# Nanobody substitutions at the YbeY interface

The target is endoribonuclease YbeY from the Patescibacteria group.

Target sequence: MITVLVRTESHFPVGRNKIQKAVVDALSDTVKRDTEVSVSIVGDRQMKQLNKQYRDKDYATDVLSFGLNDPTHDGTPFVESPDGVLRLGDIVVSYPQAVEEAAAENKMVDDQIVFLVLHGLNHLLGIHHPE

Starting nanobody, numbered sequentially: EVQLVESGGGLVQPGRSLTLSCAASGFSVGSAPVGWYRQAPGKQRELVAAILGKTPLYADSVKGRFTISRDNAKNSIYLQMNSLRPEDTALYYCAAAEIIGFYINLYWGQGTQVTVSS

The predicted pose of the binder on its target:
Amino acid sequence: MITVLVRTESHFPVGRNKIQKAVVDALSDTVKRDTEVSVSIVGDRQMKQLNKQYRDKDYATDVLSFGLNDPTHDGTPFVESPDGVLRLGDIVVSYPQAVEEAAAENKMVDDQIVFLVLHGLNHLLGIHHPE
Amino acid sequence: EVQLVESGGGLVQPGRSLTLSCAASGFSVGSAPVGWYRQAPGKQRELVAAILGKTPLYADSVKGRFTISRDNAKNSIYLQMNSLRPEDTALYYCAAAEIIGFYINLYWGQGTQVTVSS
């Protein structure tokens, strides 16, 4: 079972089911156990706070991701939980940045949000970190 | 054990096309997360394109020009590169991930050089 926890700041009109379906489809044949991913859609104020606190060079200010990995192994182990759930981590997307980017590319905002969420998911899976 | 072998790199003129191939052995590409990455001299390795499940992702710099695909019958991953530019010059790596339990195993190829020059 893949659980996608979607949270939004304020009343941003996001397609929660579209985000959940996209993440489930991306993981459905990849993971072999119950898996959880957290997605937060936030404003620029909270994004600036997170960006200041975690000035990670992995992402622009439109999306941030925070893995729950154990850094001590050649493989990238996730923290084992007593309930056996694989928790990949957190993905944070700026709603205002997604709107601006969607307009620039003549895309729907929900499509851009899904795109940013999947970029964050790719980061949580570690493919972009060869060491 | 697991090998990813890239091929198809070379020297091409700006505006031309090139197809990279990545043959996997010892591991089924199936529905695994797969991708192409590149590293230009003096720069960090960066994502070019990935497939997560059935969904392709592209770096902004290559959107509309590059297409990633997977052929499970050949256990291979491809990158079609159209409208090549000098800034696409890099060593291109194929990558795949395998998730087993609470571990991610990352597999990388040795890379294939793409040089775009007049």

All structures and binding effects here are computed predictions, not experimental measurements.

## CDR3 and CDR2 against the target's helices and loops

What does A97S, which adds a hydroxyl in the binder's CDR3, do?

Prediction: The variant outperforms the starting design in silico. Ala97 rests against target Ile127, whereas Ser97 hydrogen-bonds to the backbone of target Leu125. Serine probably suits this spot because it reaches a polar backbone group while adding little bulk. The variant becomes the baseline, the design on which further substitutions are made and judged.

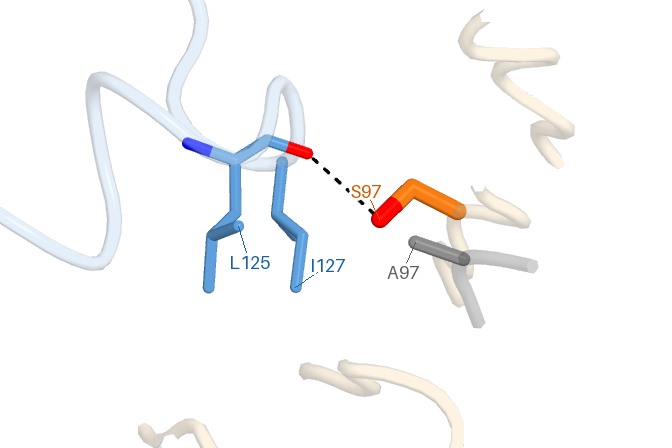
A97S beside target Leu125 and Ile127, with the old side chain gray, the new one orange and target residues blue. Only one of the repeated predictions is pictured each time, with dashes for its possible hydrogen bonds; the text counts only contacts that most of the models share.

How do I99D and Y103F, both in CDR3, fare together?

Prediction: The pair is predicted to impair binding severely. In the baseline, binder Ile99 grazes target Thr30, Val31, Leu86 and Leu125, and binder Tyr103 lies against target Pro77. The variant cannot be placed reliably on the target. A charged aspartate in a largely nonpolar patch is a plausible cause, but neither substitution is tested alone. Both are dropped.

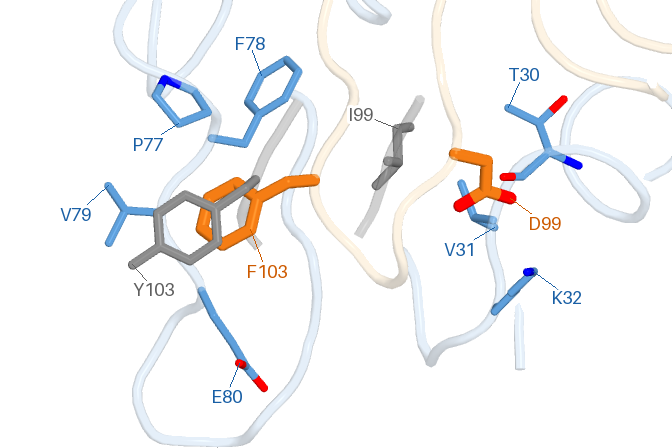
I99D and Y103F with target Thr30, Val31, Pro77 and Phe78.

What happens when T55N puts an amide in CDR2?

Prediction: This variant comes out behind. Thr55 only brushes target Leu118, and Asn55 is just as loosely engaged with target Ala22, Asp25 and Ala26. Elsewhere, binder Phe102 loses its contact with target Val85. The amide may be too polar to settle against these partly hydrophobic helix surfaces. The baseline is unchanged.

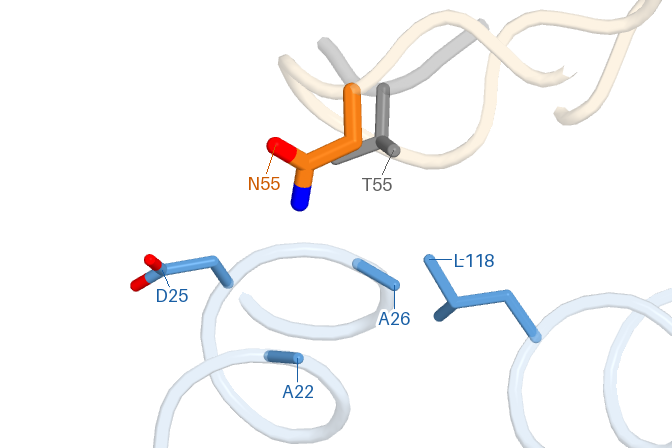
T55N near target Ala22, Asp25, Ala26 and Leu118.

Does a positive charge in CDR3, from L106K, matter?

Prediction: The substitution is expected to be harmless, with no gain. Leucine and lysine both lie against target Gly126, so the hydrocarbon part of lysine can apparently stand in for leucine. The baseline keeps Leu106.

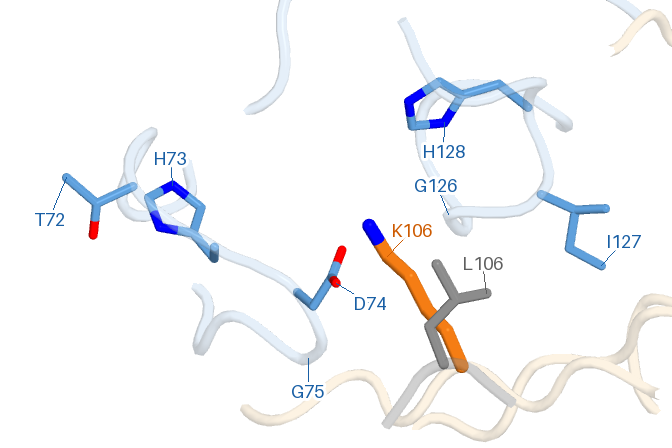
L106K with target Asp74, Gly126, Ile127 and neighbouring residues.

## The three binding loops around target Ala26, Arg33 and Leu125

What follows from combining P33V in CDR1 with T55M in CDR2?

Prediction: By the model, the variant is more likely to bind. Pro33 touches target Thr30, Leu125 and Ile127, while Val33 keeps only Leu125. Met55 goes beyond threonine's faint contact to nestle against target Asp25, Ala26 and Leu118.

Other binder residues adjust. Lys54 gains a backbone-to-backbone hydrogen bond with target Asp25, and Ile99 settles on target Leu125, while Ser31 loses its packing and hydrogen bond with target Asp29 and its hydrogen bond to Thr30. Methionine's long, flexible, nonpolar chain plausibly bridges the helices, although the credit cannot be assigned to either substitution alone. Both enter the baseline.

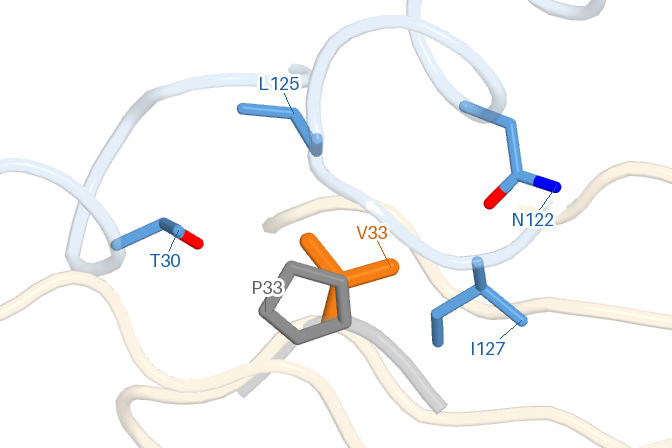
P33V beside target Thr30, Asn122, Leu125 and Ile127.

How does the same CDR1 position respond to V33T?

Prediction: The variant performs on a par with the baseline in silico. Thr33 keeps valine's contact with target Leu125 and adds Ile127, and binder Leu52 also reaches Leu125. The added contacts bring no clear benefit. Threonine has nearly the shape of valine, which may matter more here than its polarity. Val33 stays.

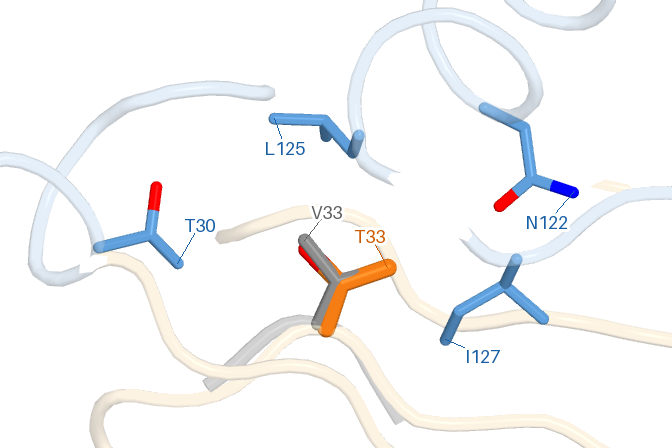
V33T among target Thr30, Asn122, Leu125 and Ile127.

What if G101N gives a CDR3 glycine a side chain?

Prediction: Modelled binding is essentially unchanged. Gly101 skims target Arg33 and Leu86, whereas Asn101 hydrogen-bonds to Arg33. Polar groups give up bonds to water when they pair with each other, which may explain why this bond yields no net advantage. The substitution is not kept.

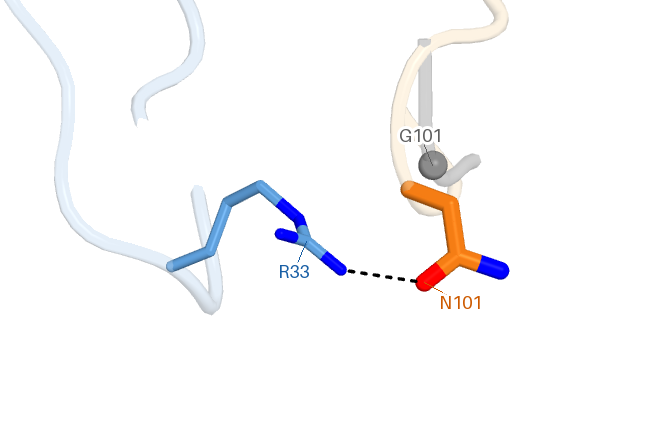
G101N next to target Arg33.

Where does L52G in CDR2, paired with A95M in CDR3, leave the design?

Prediction: The variant falls far behind the baseline. Before the change, binder Leu52 sits against target Ala26, Leu121 and Asn122, and binder Ala95 against target Ile127. Afterwards, no dependable bound arrangement emerges. Glycine may leave a hole between the helices, methionine may crowd a space that fits alanine, or both may contribute. Neither is carried forward.

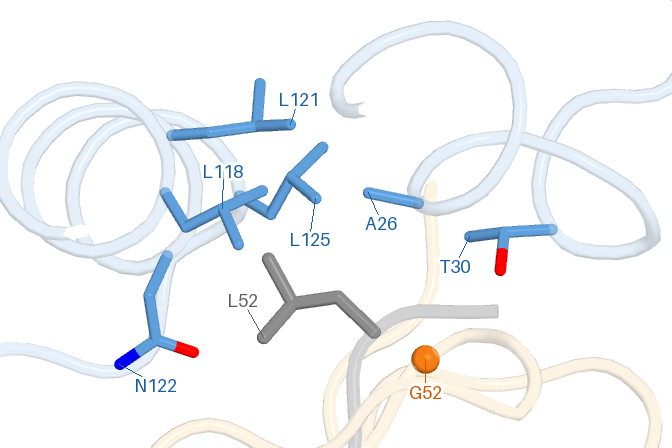
L52G, overlaid on the baseline's pose, with target Ala26, Leu121, Asn122 and Leu125.

What is the effect of replacing a CDR2 proline through P56L?

Prediction: The substitution is predicted to improve binding. Pro56 has no consistent contact with the target, and Leu56 only just reaches target Leu118, so direct contact explains little. Its binder neighbour Met55, however, now also meets target Ala22. Removing proline's backbone constraint may let the loop seat better. P56L joins the baseline.

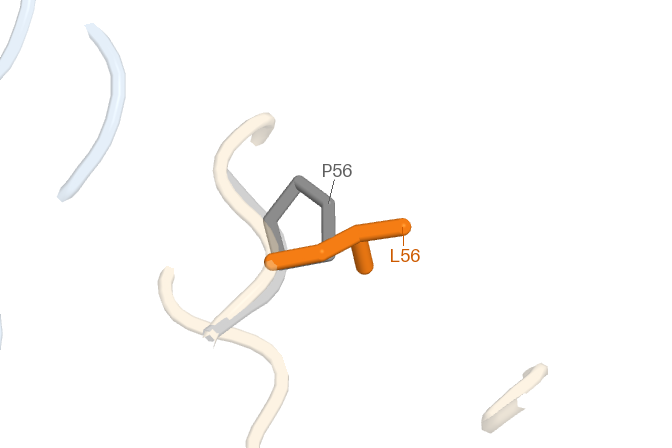
P56L, with no target residue near enough to be drawn.

## CDR3 along the target's loops

How does L106N, a shorter and polar side chain, compare?

Prediction: The two designs come out about level. Leu106 touches target Gly126 and Ile127 in this baseline, and Asn106 retains only Gly126. Binder Phe102 also loses its packing and backbone hydrogen bond with target Phe78. The contacts do not explain why these losses cost so little. Leu106 remains.

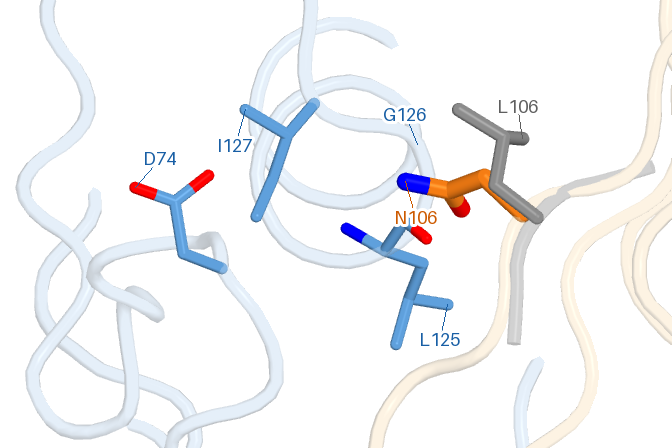
L106N near target Asp74, Leu125, Gly126 and Ile127.

What comes of removing an aromatic ring with Y103T?

Prediction: The variant is about as likely to bind, by the model. Tyr103 leans on target Pro77, which the smaller Thr103 hardly reaches, while binder Ile99 picks up target Leu86. Aromatic rings often pair well with proline, but this pairing seems either minor or compensated. The baseline retains Tyr103.

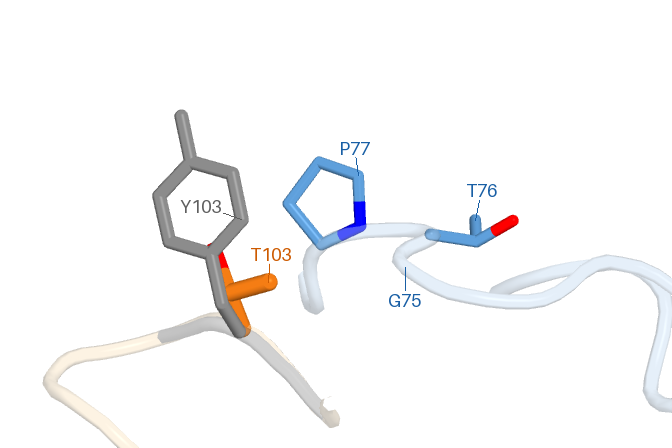
Y103T alongside target Gly75, Thr76 and Pro77.

And what of enlarging the neighbouring ring with F102W?

Prediction: The change is neutral in silico. Phe102 contacts target Arg33, Phe78, Glu80, Gly84 and Leu86, and its backbone hydrogen-bonds to that of Phe78. Trp102 preserves the bond and most of the packing, exchanging Phe78 for Val85, and binder Ile99 again gains target Leu86. The site appears to accommodate a larger ring without rewarding it. Phe102 stays.

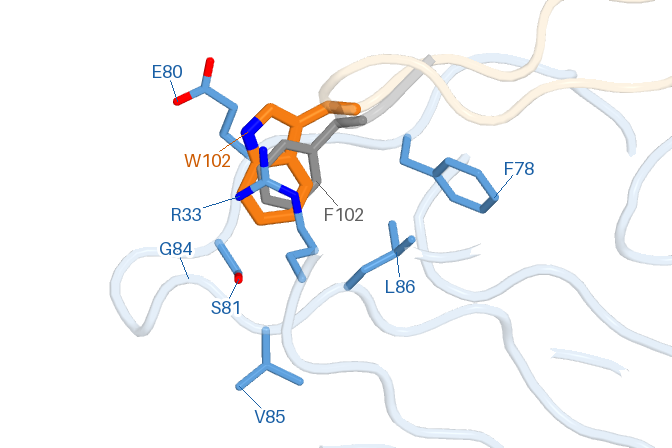
F102W with target Arg33, Phe78, Glu80, Gly84, Val85 and Leu86.

What does a hydroxyl on that ring, F102Y, do?

Prediction: Computed binding stays much the same. Tyr102 keeps the backbone bond to target Phe78, trades contact with Gly84 for Val79, and adds a hydrogen bond to Arg33. As at binder position 101, bonding to this arginine brings no evident gain. The ring packing and backbone bond shared by all three aromatics probably matter more. The baseline is unchanged.

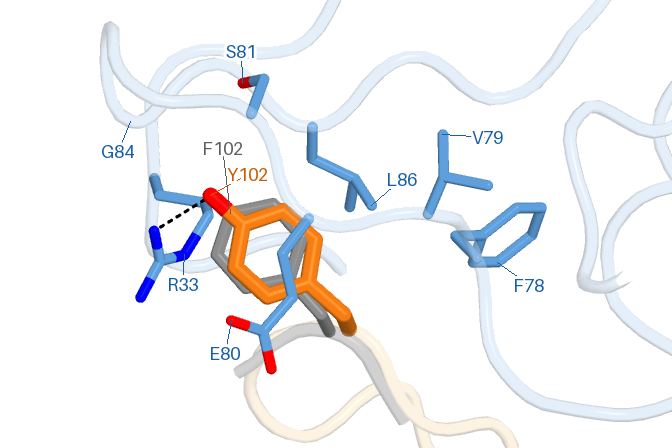
F102Y with target Arg33, Phe78, Val79, Glu80, Gly84 and Leu86.

## The patch around target Thr30 and Leu125

How does the design respond when I99V and L106G trim two CDR3 side chains?

Prediction: The pair is predicted to be neither helpful nor harmful. Ile99 contacts target Thr30 and Leu125, while Val99 contacts Thr30 and Val31. Gly106 gives up leucine's hold on target Gly126 and Ile127 and makes no lasting contact. Valine seems to preserve the nonpolar character at position 99, and the side chain at 106 looks dispensable. Neither substitution is adopted.

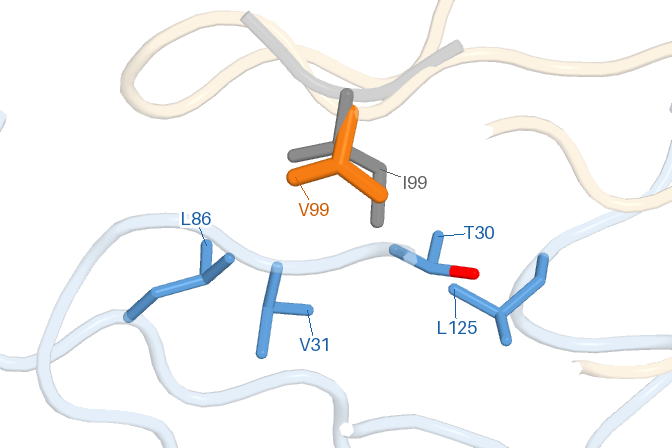
I99V beside target Thr30, Val31, Leu86 and Leu125.

What results from V33T in CDR1 together with S97F in CDR3?

Prediction: The variant underperforms by a wide margin in silico. Val33 rests on target Leu125 and Ile127 in this baseline, but Thr33 merely brushes Thr30, Asn122 and Leu125. Phe97 lies against target Leu125 and Gly126, forfeiting serine's hydrogen bond to the Leu125 backbone and its contact with Ile127. Binder Ile99 also loses its packing against target Leu125, as does binder Phe102 against target Phe78.

Because V33T alone is tolerated in an earlier baseline, S97F is the likelier cause, perhaps because its ring wedges the surfaces apart. Both substitutions are set aside.

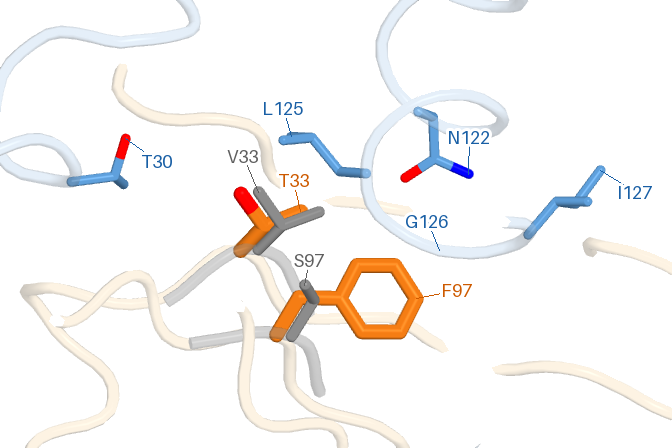
S97F and V33T with target Thr30, Asn122, Leu125, Gly126 and Ile127.

## The whole interface

The best design of the series carries P33V, T55M, P56L and A97S. It comes out far ahead of the start in the prediction, and its interface is modelled with confidence.

Final sequence: EVQLVESGGGLVQPGRSLTLSCAASGFSVGSAVVGWYRQAPGKQRELVAAILGKMLLYADSVKGRFTISRDNAKNSIYLQMNSLRPEDTALYYCAASEIIGFYINLYWGQGTQVTVSS

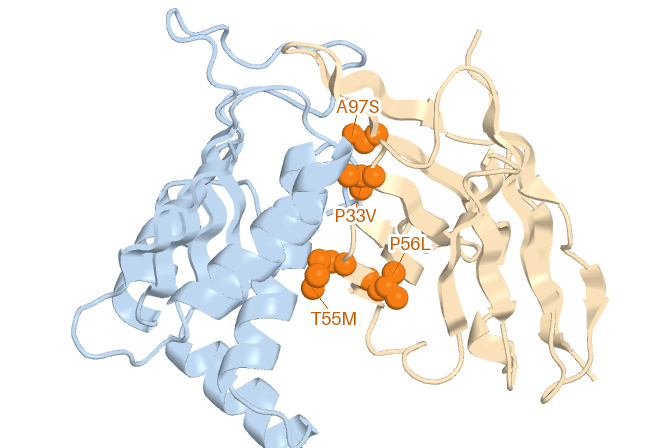
The final complex, with the target pale blue, the binder pale orange and side chains that differ from the start as orange spheres.

Against the target helices bearing Ala26 and Leu118, the predictions favor a hydrophobic CDR2: Leu52, Met55 and Leu57, with leucine rather than proline at 56. Binder Gly53 and Lys54 add backbone hydrogen bonds, and Lys54 forms a salt bridge with target Asp29. The evidence for Leu52 and Met55 comes from paired substitutions, and that for Leu57 from contacts alone.

Around target Leu125 and Ile127, they favor compact binder residues: serine at 97 to bond with the target backbone, valine or threonine at 33, and a branched nonpolar side chain at 99. Beside target Arg33, Phe78 and Leu86, binder position 102 does about equally well with phenylalanine, tyrosine or tryptophan. Positions 101, 103 and especially 106 appear permissive.

The predictions argue against asparagine at binder position 55 and, by inference from paired substitutions, against a bulky ring at 97, a negative charge at 99, and removing the side chain at 52 while enlarging the one at 95.